The surface that this binder covers is built from helices and the loops beside them, with hydrophobic side chains and exposed backbone lying among charged residues. It belongs to a pyridoxamine 5'-phosphate oxidase-related FMN-binding protein from an unclassified Hydrogenobaculum. The binder, a 63-residue minibinder, meets it mainly through helix 1, with further contacts from helix 2. All structures and effects on binding described here are computed rather than measured.

Target sequence: MLNRELIDLMRDLYVFPVVISTVTNDLKPYSALISWVYPVSESKINIALSTKSRTAQNIITNPNVCISIFAQDTAIVAHGKGYLKNRIEEVPFDVSAFSIEIESVESNLFPGATILGPIAFAHTGNIEKAVNLDKIVIEYLKNV

Starting binder sequence: NSSSEDDEGLSPEQKAKNIKDAIEYFERRLKAAKKRGAGVLEKQIRKTIRQKKADLKIVLSQN

The two are predicted to dock like this:
């Protein structure tokens, strides 16, 4: 299950990029980078996705997911099932909250190498607007 | 100014509030990055905070 130190880091960064992998209708892997993630417990991560995204549609038809999470000295894969919860009405576009119930967690670190930190990113547009959107979405995910 | 065309119509008080909110967001991220020793992430966050503090000073001086 997720460890407490990782949970605290993910919460404190507001947005935390991860890779989510889902299963297509023809049973092929599909991966996406997502950043609106909130770990509500050691066994549950809430996420927000564009409702019409391939990832969101894949989860609705096949709940099996895995989430790759990177941080300092950390590379894990969380396996679980995703469930649509609600459309997020507080944002001006079509975004939905999903709950990921974690069934198992594995380490992907291997001898001789480590991870130096989370995926680094920068906002490239209207920063004040993006920050406000991040806060709205993350606050919603805390309480779903 | 890269922060934007979307700022048109905002009062100086609203612009200042939005910038202060952004600074708080990035300061929280900075604290988390410092705790975990993520040097590249920390450096980028510090740069963003410096830029937003400069922006705030400009907005406040316009009143």
């Amino acid at each position: 299950m997720l460890n407490r130190e990782l949970i605290d880091l993910m919460r404190d960064l507001y947005v935390f990029p991860v890779v989510i992998s889902t299963v297509t209708n023809d049973l092929k892997p599909y991966s996406a980078l997502i950043s609106w993630v909130y770990p509500v417990s050691e066994s549950k991560i809430n996420i927000a996705l564009s409702t019409k995204s391939r990832t969101a549609q894949n989860i609705i038809t096949n709940p099996n997911v895995c989430i790759s999470i990177f941080a300092q000295d950390t590379a894990i894969v969380a396996h679980g099932k995703g469930y649509l919860k609600n459309r997020i009405e507080e944002v001006p576009f079509d975004v939905s909250a999903f709950s990921i119930e974690i069934e198992s967690v594995e380490s992907n670190l291997f001898p001789g190498a480590t991870i130096l930190g989370p995926i680094a990113f920068a906002h490239t547009g209207n920063i004040e607007k993006a920050v406000n959107l991040d806060k709205i979405v993350i606050e919603y995910l805390k309480n779903v | 100014n890269s922060s934007s065309e979307d700022d048109e119509g905002l009062s100086p008080e609203q612009k200042a509030k939005n910038i202060k909110d952004a600074i708080e967001y990035f300061e929280r991220r900075l604290k988390a990055a410092k705790k975990r020793g993520a040097g590249v992430l920390e450096k980028q966050i510090r740069k963003t905070i410096r830029q937003k503090k400069a922006d705030l000073k400009i907005v406040l001086s316009q009143n």

Each variant makes one swap in the template, the best design so far, which at first is the starting binder.

## Asp6 to Asn

Binder Asp6, in the N-terminal loop, forms a salt bridge with target Lys129. What swapping it for Asn does to predicted binding is leave it about as is. The neutral amide finds no lasting partner, which suggests that this outlying salt bridge contributes little. The template keeps Asp6.

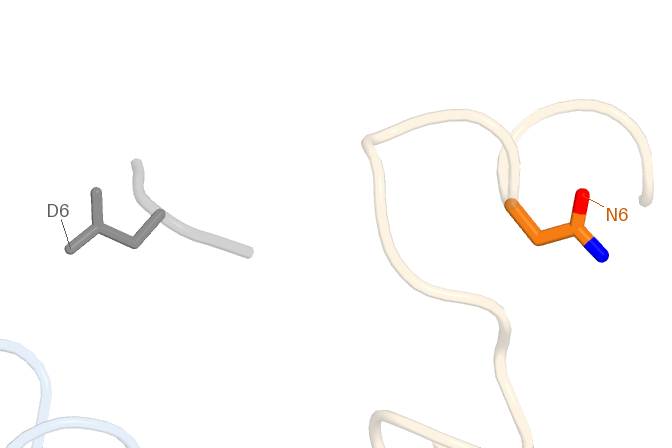
Asp6 to Asn, with the old binder laid onto the new pose: the old side chain is gray and the new one orange, while target residues, blue elsewhere, are too distant to be drawn. Dashes in these pictures mark polar contacts in a single prediction; the text follows the consensus of the predictions, so the two can differ.

## Ala22 to Arg

Ala22, on binder helix 1, only grazes target Glu128 and Val131. Swapping it for Arg may render the binder less potent than the template, by prediction. The variant cannot be placed reliably on the target, so its contacts are unknown. A long, charged side chain probably lacks room where a methyl group sits, and Ala22 stays.

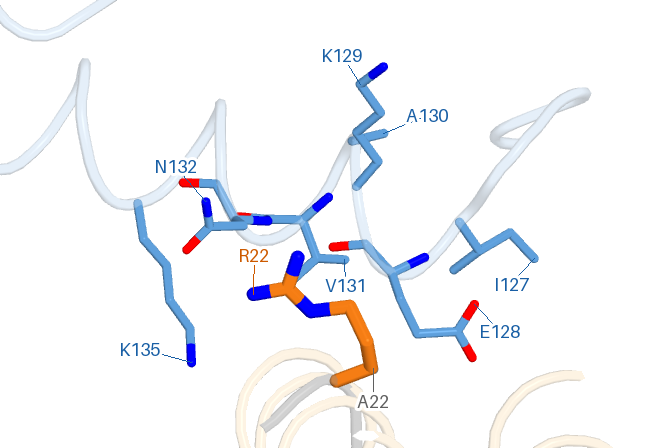
Ala22 to Arg, laid onto the template's pose, with target residues including Ile127, Glu128 and Val131.

## Lys52 to Tyr

Lys52, on binder helix 2, lies against target Ile127 and Glu128 and forms a salt bridge with the latter. Relative to the template, Tyr here seems to disfavor complex formation in the model. No dependable binding geometry emerges. Tyr cannot replace the positive charge, which may matter because binder Asp55 also lies near the acidic Glu128. The swap is dropped.

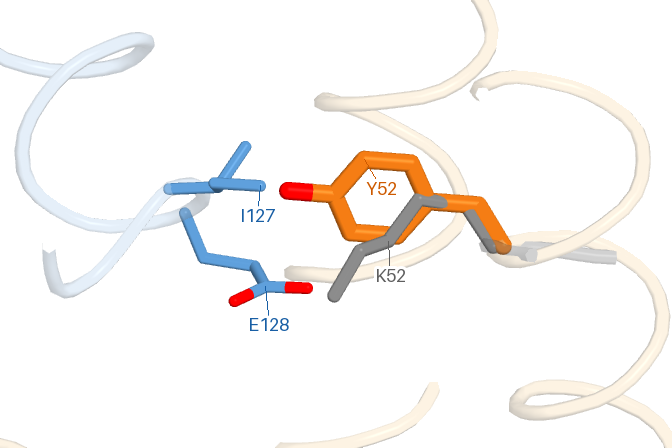
Lys52 to Tyr, laid onto the template's pose, with target Ile127 and Glu128.

## Glu24 to Lys

Glu24 sits on binder helix 1 without a persistent target contact. What reversing its charge with Lys does to computed binding is leave it essentially unchanged. Lys24 does not engage the target either, so the interface appears indifferent to the charge here. The template retains Glu24.

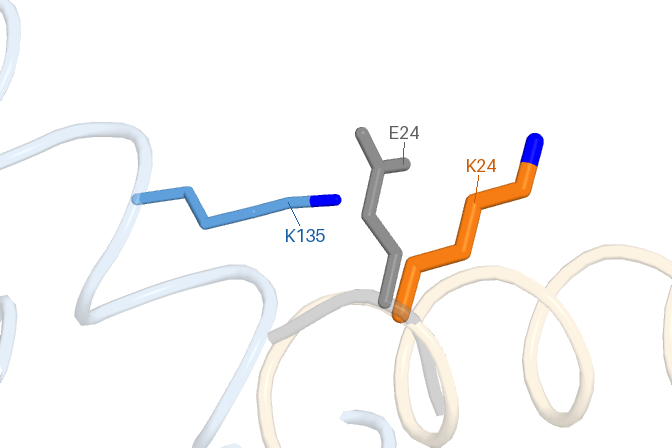
Glu24 to Lys, with target Lys135.

## Asp6 to Gly

This swap removes the side chain of binder Asp6, the loop residue paired with target Lys129. Gly may leave the binder about as potent as the template, according to the prediction. Gly6 merely brushes target Asn126 and Lys129. As with Asn, the salt bridge seems dispensable, but nothing is gained and the template stands.

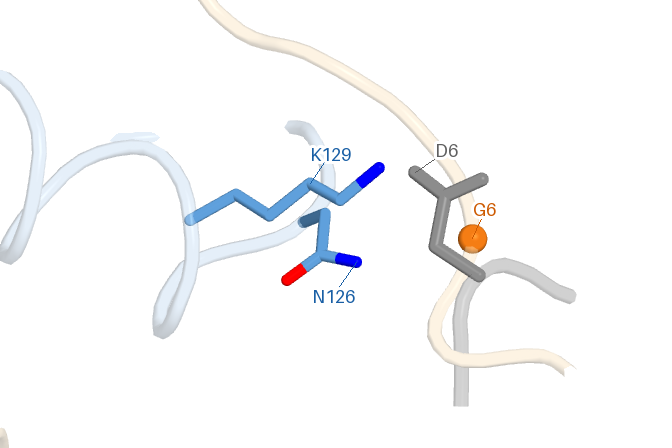
Asp6 to Gly, with target Asn126 and Lys129.

## Arg29 to Phe

Arg29, on binder helix 1, hydrogen-bonds to the backbone of target Leu13 and Val15 and rests against Leu13 and Phe121. Relative to the template, Phe seems to disfavor formation of the modelled complex. The variant's placement is uncertain. A phenyl ring offers hydrophobic surface but cannot donate hydrogen bonds to backbone carbonyls, a plausible reason for the loss. Arg29 is kept.

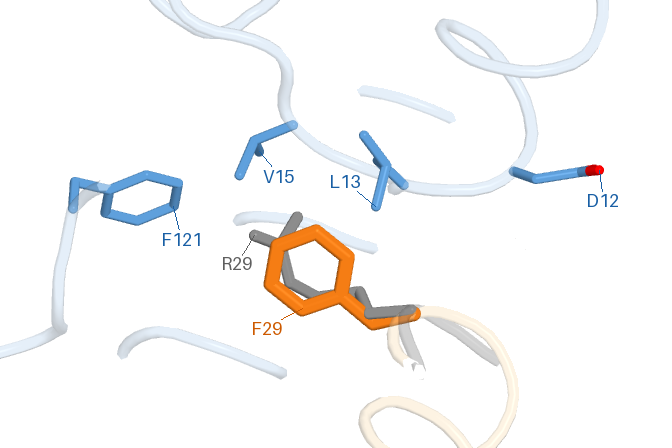
Arg29 to Phe, laid onto the template's pose, with target Asp12, Leu13, Val15 and Phe121.

## Lys52 to Arg

Binder Lys52, which touches target Ile127 and pairs with Glu128, now becomes Arg. What this does to predicted binding is leave it much the same. Arg52 retains the Ile127 contact and the salt bridge. Elsewhere, binder Asp55 is no longer close to target Glu128, and binder Arg28 loses its salt bridge with target Asp12. Set beside the Tyr variant, this suggests that a flexible cation is what counts. The template keeps Lys52.

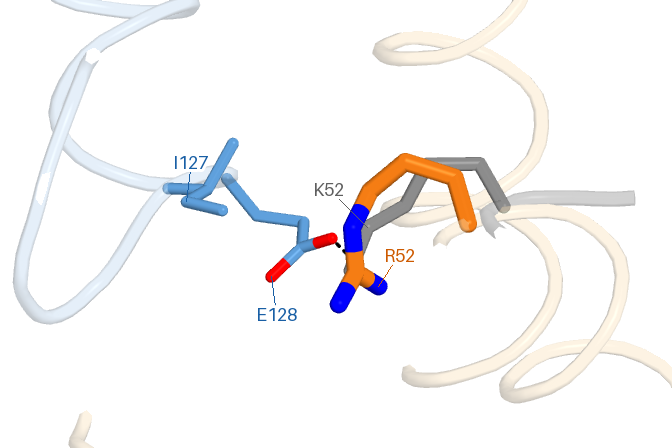
Lys52 to Arg, with target Ile127 and Glu128.

## Tyr25 to Phe

Tyr25, on binder helix 1, nestles among target Tyr14, His123, Val131, Asp134 and Lys135 and hydrogen-bonds to Asp134. Swapping it for Phe, which removes only the hydroxyl, may render the binder less potent, as computed against the template. The model settles on no trustworthy arrangement. Since the ring is preserved, the bond to Asp134 is probably an important anchor, and Tyr25 stays.

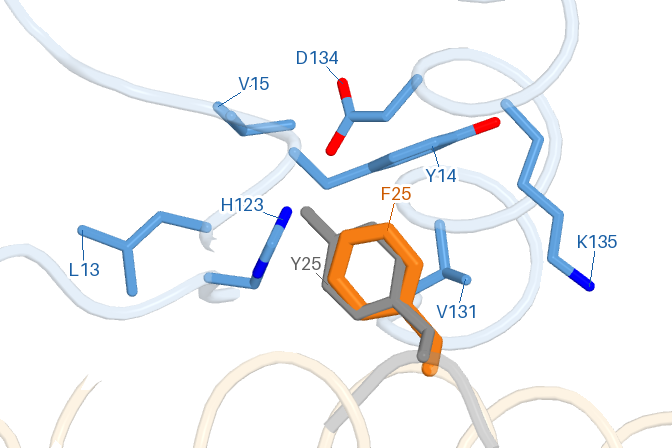
Tyr25 to Phe, with target residues including Tyr14, His123, Val131 and Asp134.

## Phe26 to Trp

Phe26, next along binder helix 1, presses against target His123, Ile127 and Val131. Relative to the template, Trp is predicted to disfavor complex formation. Its contacts cannot be assigned with confidence. The larger indole may overfill a mostly hydrophobic patch that accommodates a phenyl ring, and the swap is set aside.

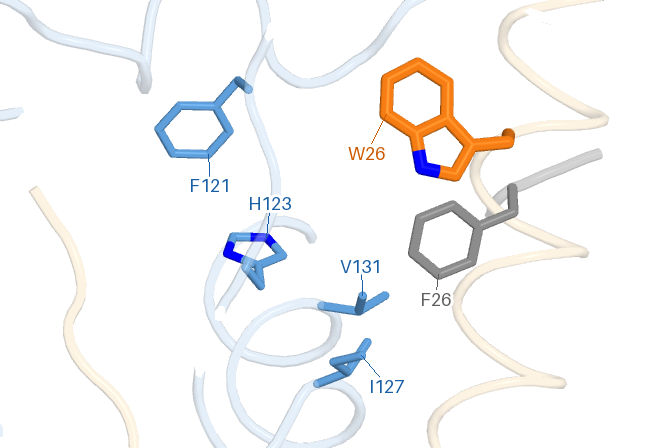
Phe26 to Trp, with target Phe121, His123, Ile127 and Val131.

## Asp21 to Leu

Asp21, on binder helix 1, makes only glancing contact with target Val131 and Lys135. What the swap to Leu does to modelled binding is weaken it. No reliable complex results, and such light contacts do not readily explain why. Loss of a longer-range attraction to Lys135 is one possibility. Asp21 remains.

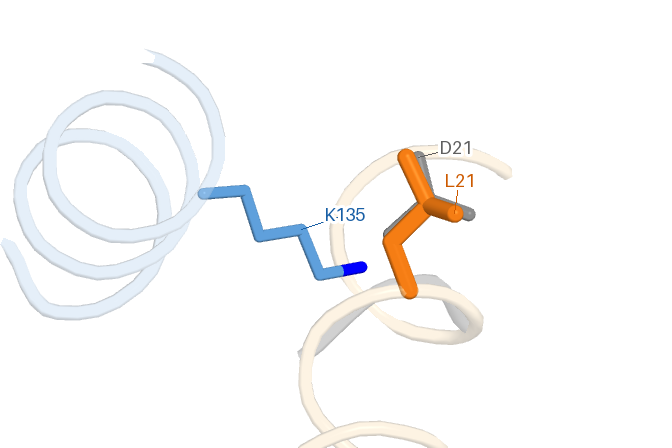
Asp21 to Leu, laid onto the template's pose, with target Lys135.

## Leu41 to Tyr

Leu41, on binder helix 2, just reaches target Leu13 and Pro118. Tyr here may leave the binder about equal to the template in predicted potency. The ring lies against target Leu13 and the loop from Pro118 to Phe121, and Tyr41 hydrogen-bonds to the backbone of Ile119. Binder Arg36 gains salt bridges with target Asp8 and Asp12, but binder Arg28 loses its bonds to the backbone of target Arg11 and Asp12 and its salt bridge with Asp12. Gains and losses may cancel. The template keeps Leu41.

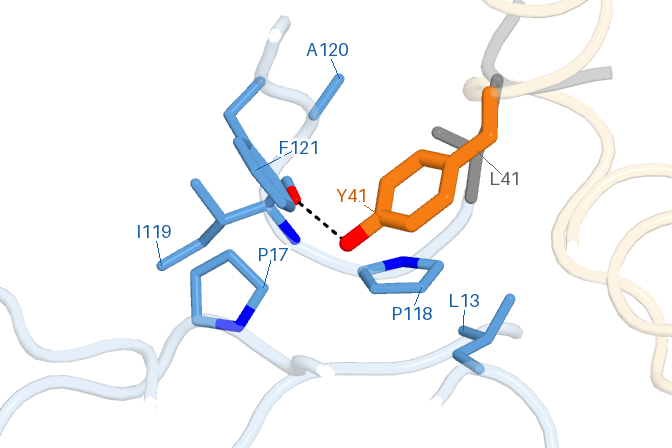
Leu41 to Tyr, with target Leu13, Pro17 and Pro118 through Phe121.

## Ala32 to Val

Ala32, on binder helix 1, sits directly against target Asp12 and Leu13. Relative to the template, Val seems to disfavor complex formation in the calculation. The variant has no well-defined position on the target. Its branched side chain probably holds the helices apart, and Val is also a poorer helix former. Ala32 is retained.

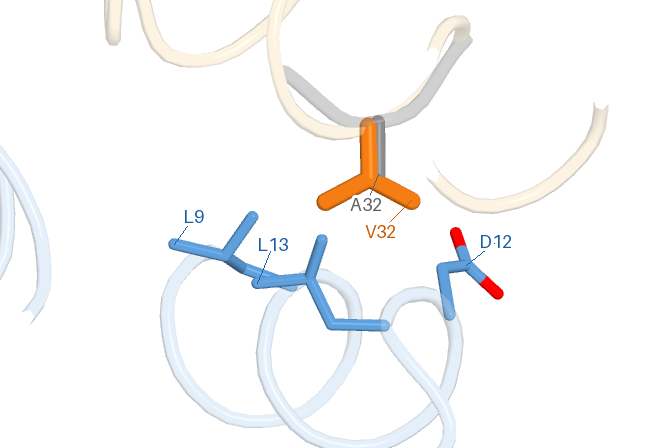
Ala32 to Val, laid onto the template's pose, with target Leu9, Asp12 and Leu13.

## Arg36 to Lys

Arg36, near the end of binder helix 1, contacts target Leu9 and Glu5, forming a salt bridge with the latter. What Lys does to expected binding is leave it roughly as is. Lys36 keeps only the Leu9 contact. Meanwhile binder Asp6 meets target Asn126, and binder Arg28 loses its salt bridge with target Asp12. The pairing with Glu5 thus appears to matter little. The template is unchanged.

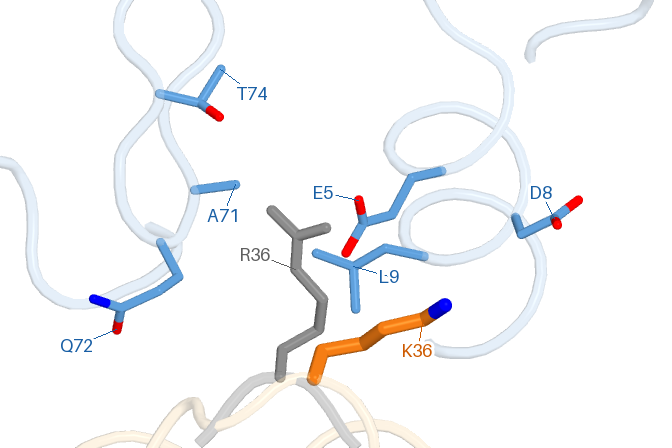
Arg36 to Lys, with target residues including Glu5, Asp8, Leu9 and Gln72.

## Arg28 to Lys

Arg28, on binder helix 1, hydrogen-bonds to the backbone of target Arg11 and Asp12, lies against Asp12 and Tyr14, and forms a salt bridge with Asp12. Lys may render the binder about as potent as the template, by prediction. Lys28 only skims Asp12, and binder Tyr25 loses touch with target His123. The Arg network may be worth little because water competes for such polar partners, which also casts doubt on the trade-off proposed for Tyr41. Arg28 stays.

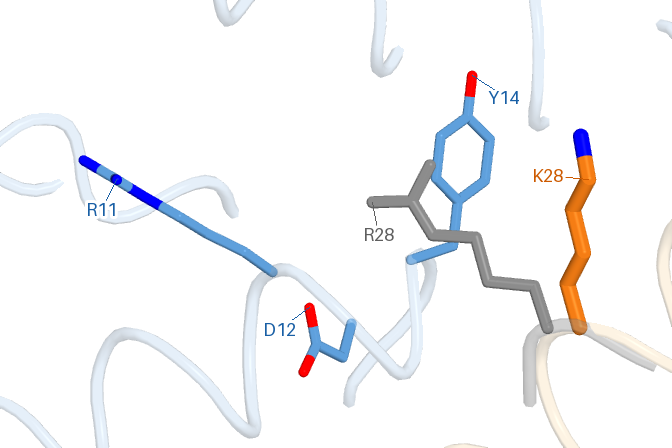
Arg28 to Lys, with target Arg11, Asp12 and Tyr14.

## Ala38 to Ile

Ala38, in the loop between the binder's helices, lightly touches target Leu116 and Pro118. Relative to the template, Ile seems to favor formation of the predicted complex. Ile38 settles against Pro118, and the likely benefit is burial of nonpolar surface that a methyl group scarcely reaches. Binder Arg36 also shifts its salt bridge from target Glu5 to Asp12, while binder Arg28 gives up its own. This variant becomes the template.

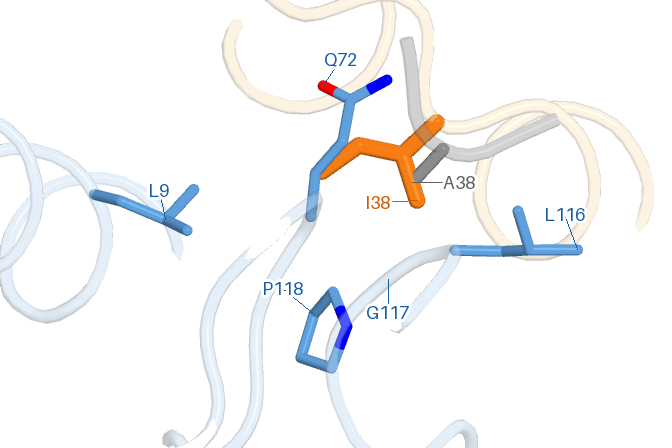
Ala38 to Ile, with target Leu9, Gln72, Leu116, Gly117 and Pro118.

## Arg36 to Tyr

In the template carrying Ile38, binder Arg36 rests on target Leu9 and forms a salt bridge with Asp12. What the swap to Tyr does to predicted binding is strengthen it greatly. Tyr36 lies against both residues and hydrogen-bonds to Asp12. Binder Lys35 takes up the salt bridge, and binder Ile38 now reaches target Leu13. Binder Arg28 loses its bonds to the target backbone, and binder Arg29 its packing against Leu13.

Tyr probably suits this site because its ring covers a hydrophobic side chain while its hydroxyl can serve the neighboring acid, with less flexibility to surrender than Arg or Lys. The variant, with both Ile38 and Tyr36, becomes the template.

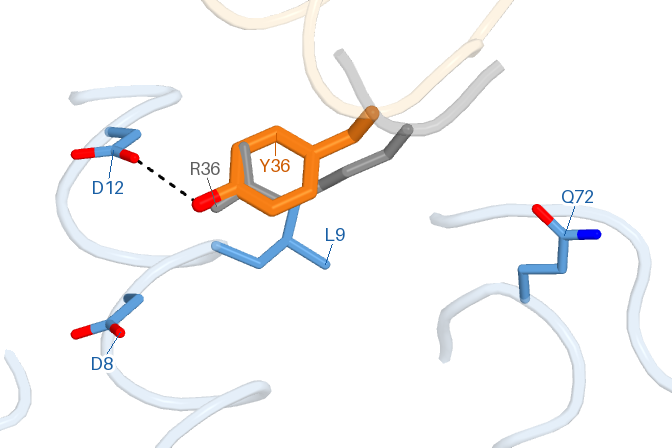
Arg36 to Tyr, with target Asp8, Leu9, Asp12 and Gln72.

## Lys35 to Tyr

Lys35, on binder helix 1, now pairs with target Asp12. Tyr may leave the binder about as potent as this template, in the model. Tyr35 makes no sustained contact with the target. The salt bridge seems expendable, perhaps because binder Tyr36 already engages Asp12. The template keeps Lys35.

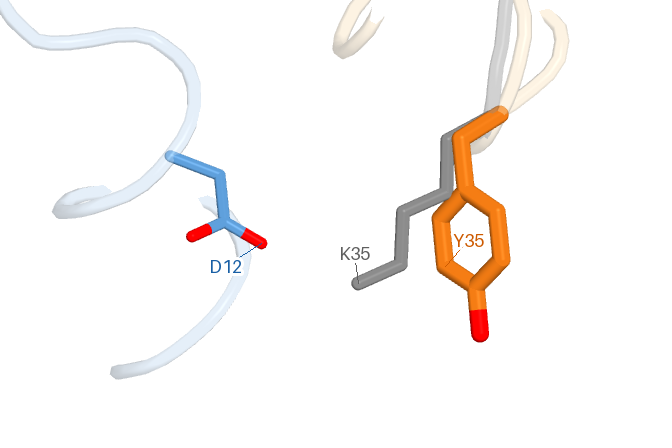
Lys35 to Tyr, with target Asp12.

## Arg29 to Tyr

In the current template, binder Arg29 hydrogen-bonds to the backbone of target Leu13. Relative to that template, Tyr seems to strongly disfavor formation of the computed complex. No credible placement is found. Tyr, like Phe, fares poorly despite having a hydroxyl, which suggests that reaching this backbone takes the slender shape and hydrogen-bonding geometry of Arg. The swap is dropped.

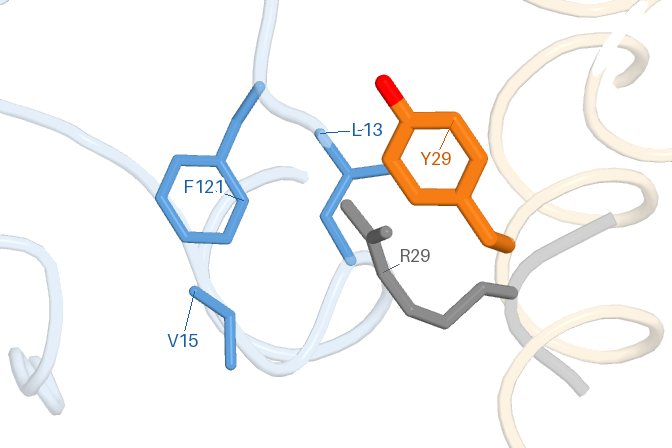
Arg29 to Tyr, with target Leu13, Val15 and Phe121.

## The resulting design

The best design combines Ala38 to Ile with Arg36 to Tyr. It is predicted to bind far better than the starting binder, and its interface is modelled with confidence.

Final binder sequence: NSSSEDDEGLSPEQKAKNIKDAIEYFERRLKAAKKYGIGVLEKQIRKTIRQKKADLKIVLSQN

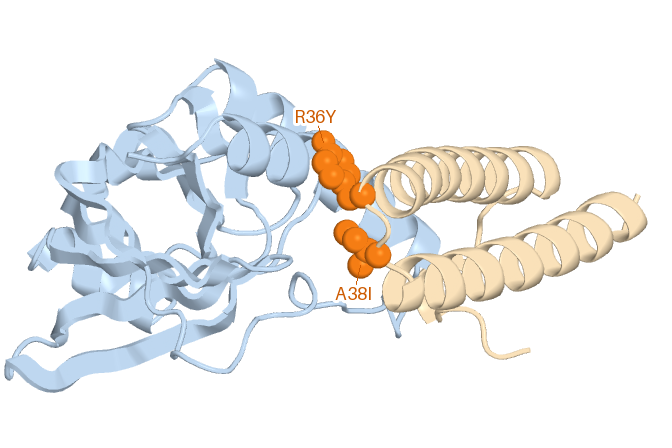
The whole final complex, with the target pale blue, the binder pale orange, and binder Tyr36 and Ile38 as orange spheres.

## What the target wants

The predictions favor an interface carried by binder helix 1. They call for Tyr at position 25, with its hydroxyl on target Asp134; Phe at 26, against target His123, Ile127 and Val131; and Arg at 29, reaching the backbone of target Leu13. They reward fuller coverage of target Leu9, Leu13 and Pro118, supplied by an aliphatic Ile at binder position 38 and by Tyr at 36, which also bonds to target Asp12. On helix 2, they favor Lys or Arg at position 52, opposite target Glu128.

The predictions argue against enlarging binder Ala22, Phe26 or Ala32, removing the hydroxyl of Tyr25, placing aromatic rings at 29 or 52, and replacing Asp21 with Leu. They are largely indifferent to the swaps tried at binder positions 6, 24, 28, 35 and 41, so peripheral salt bridges and added contacts alone appear to count for less than a close fit along helix 1 and the loop that follows it.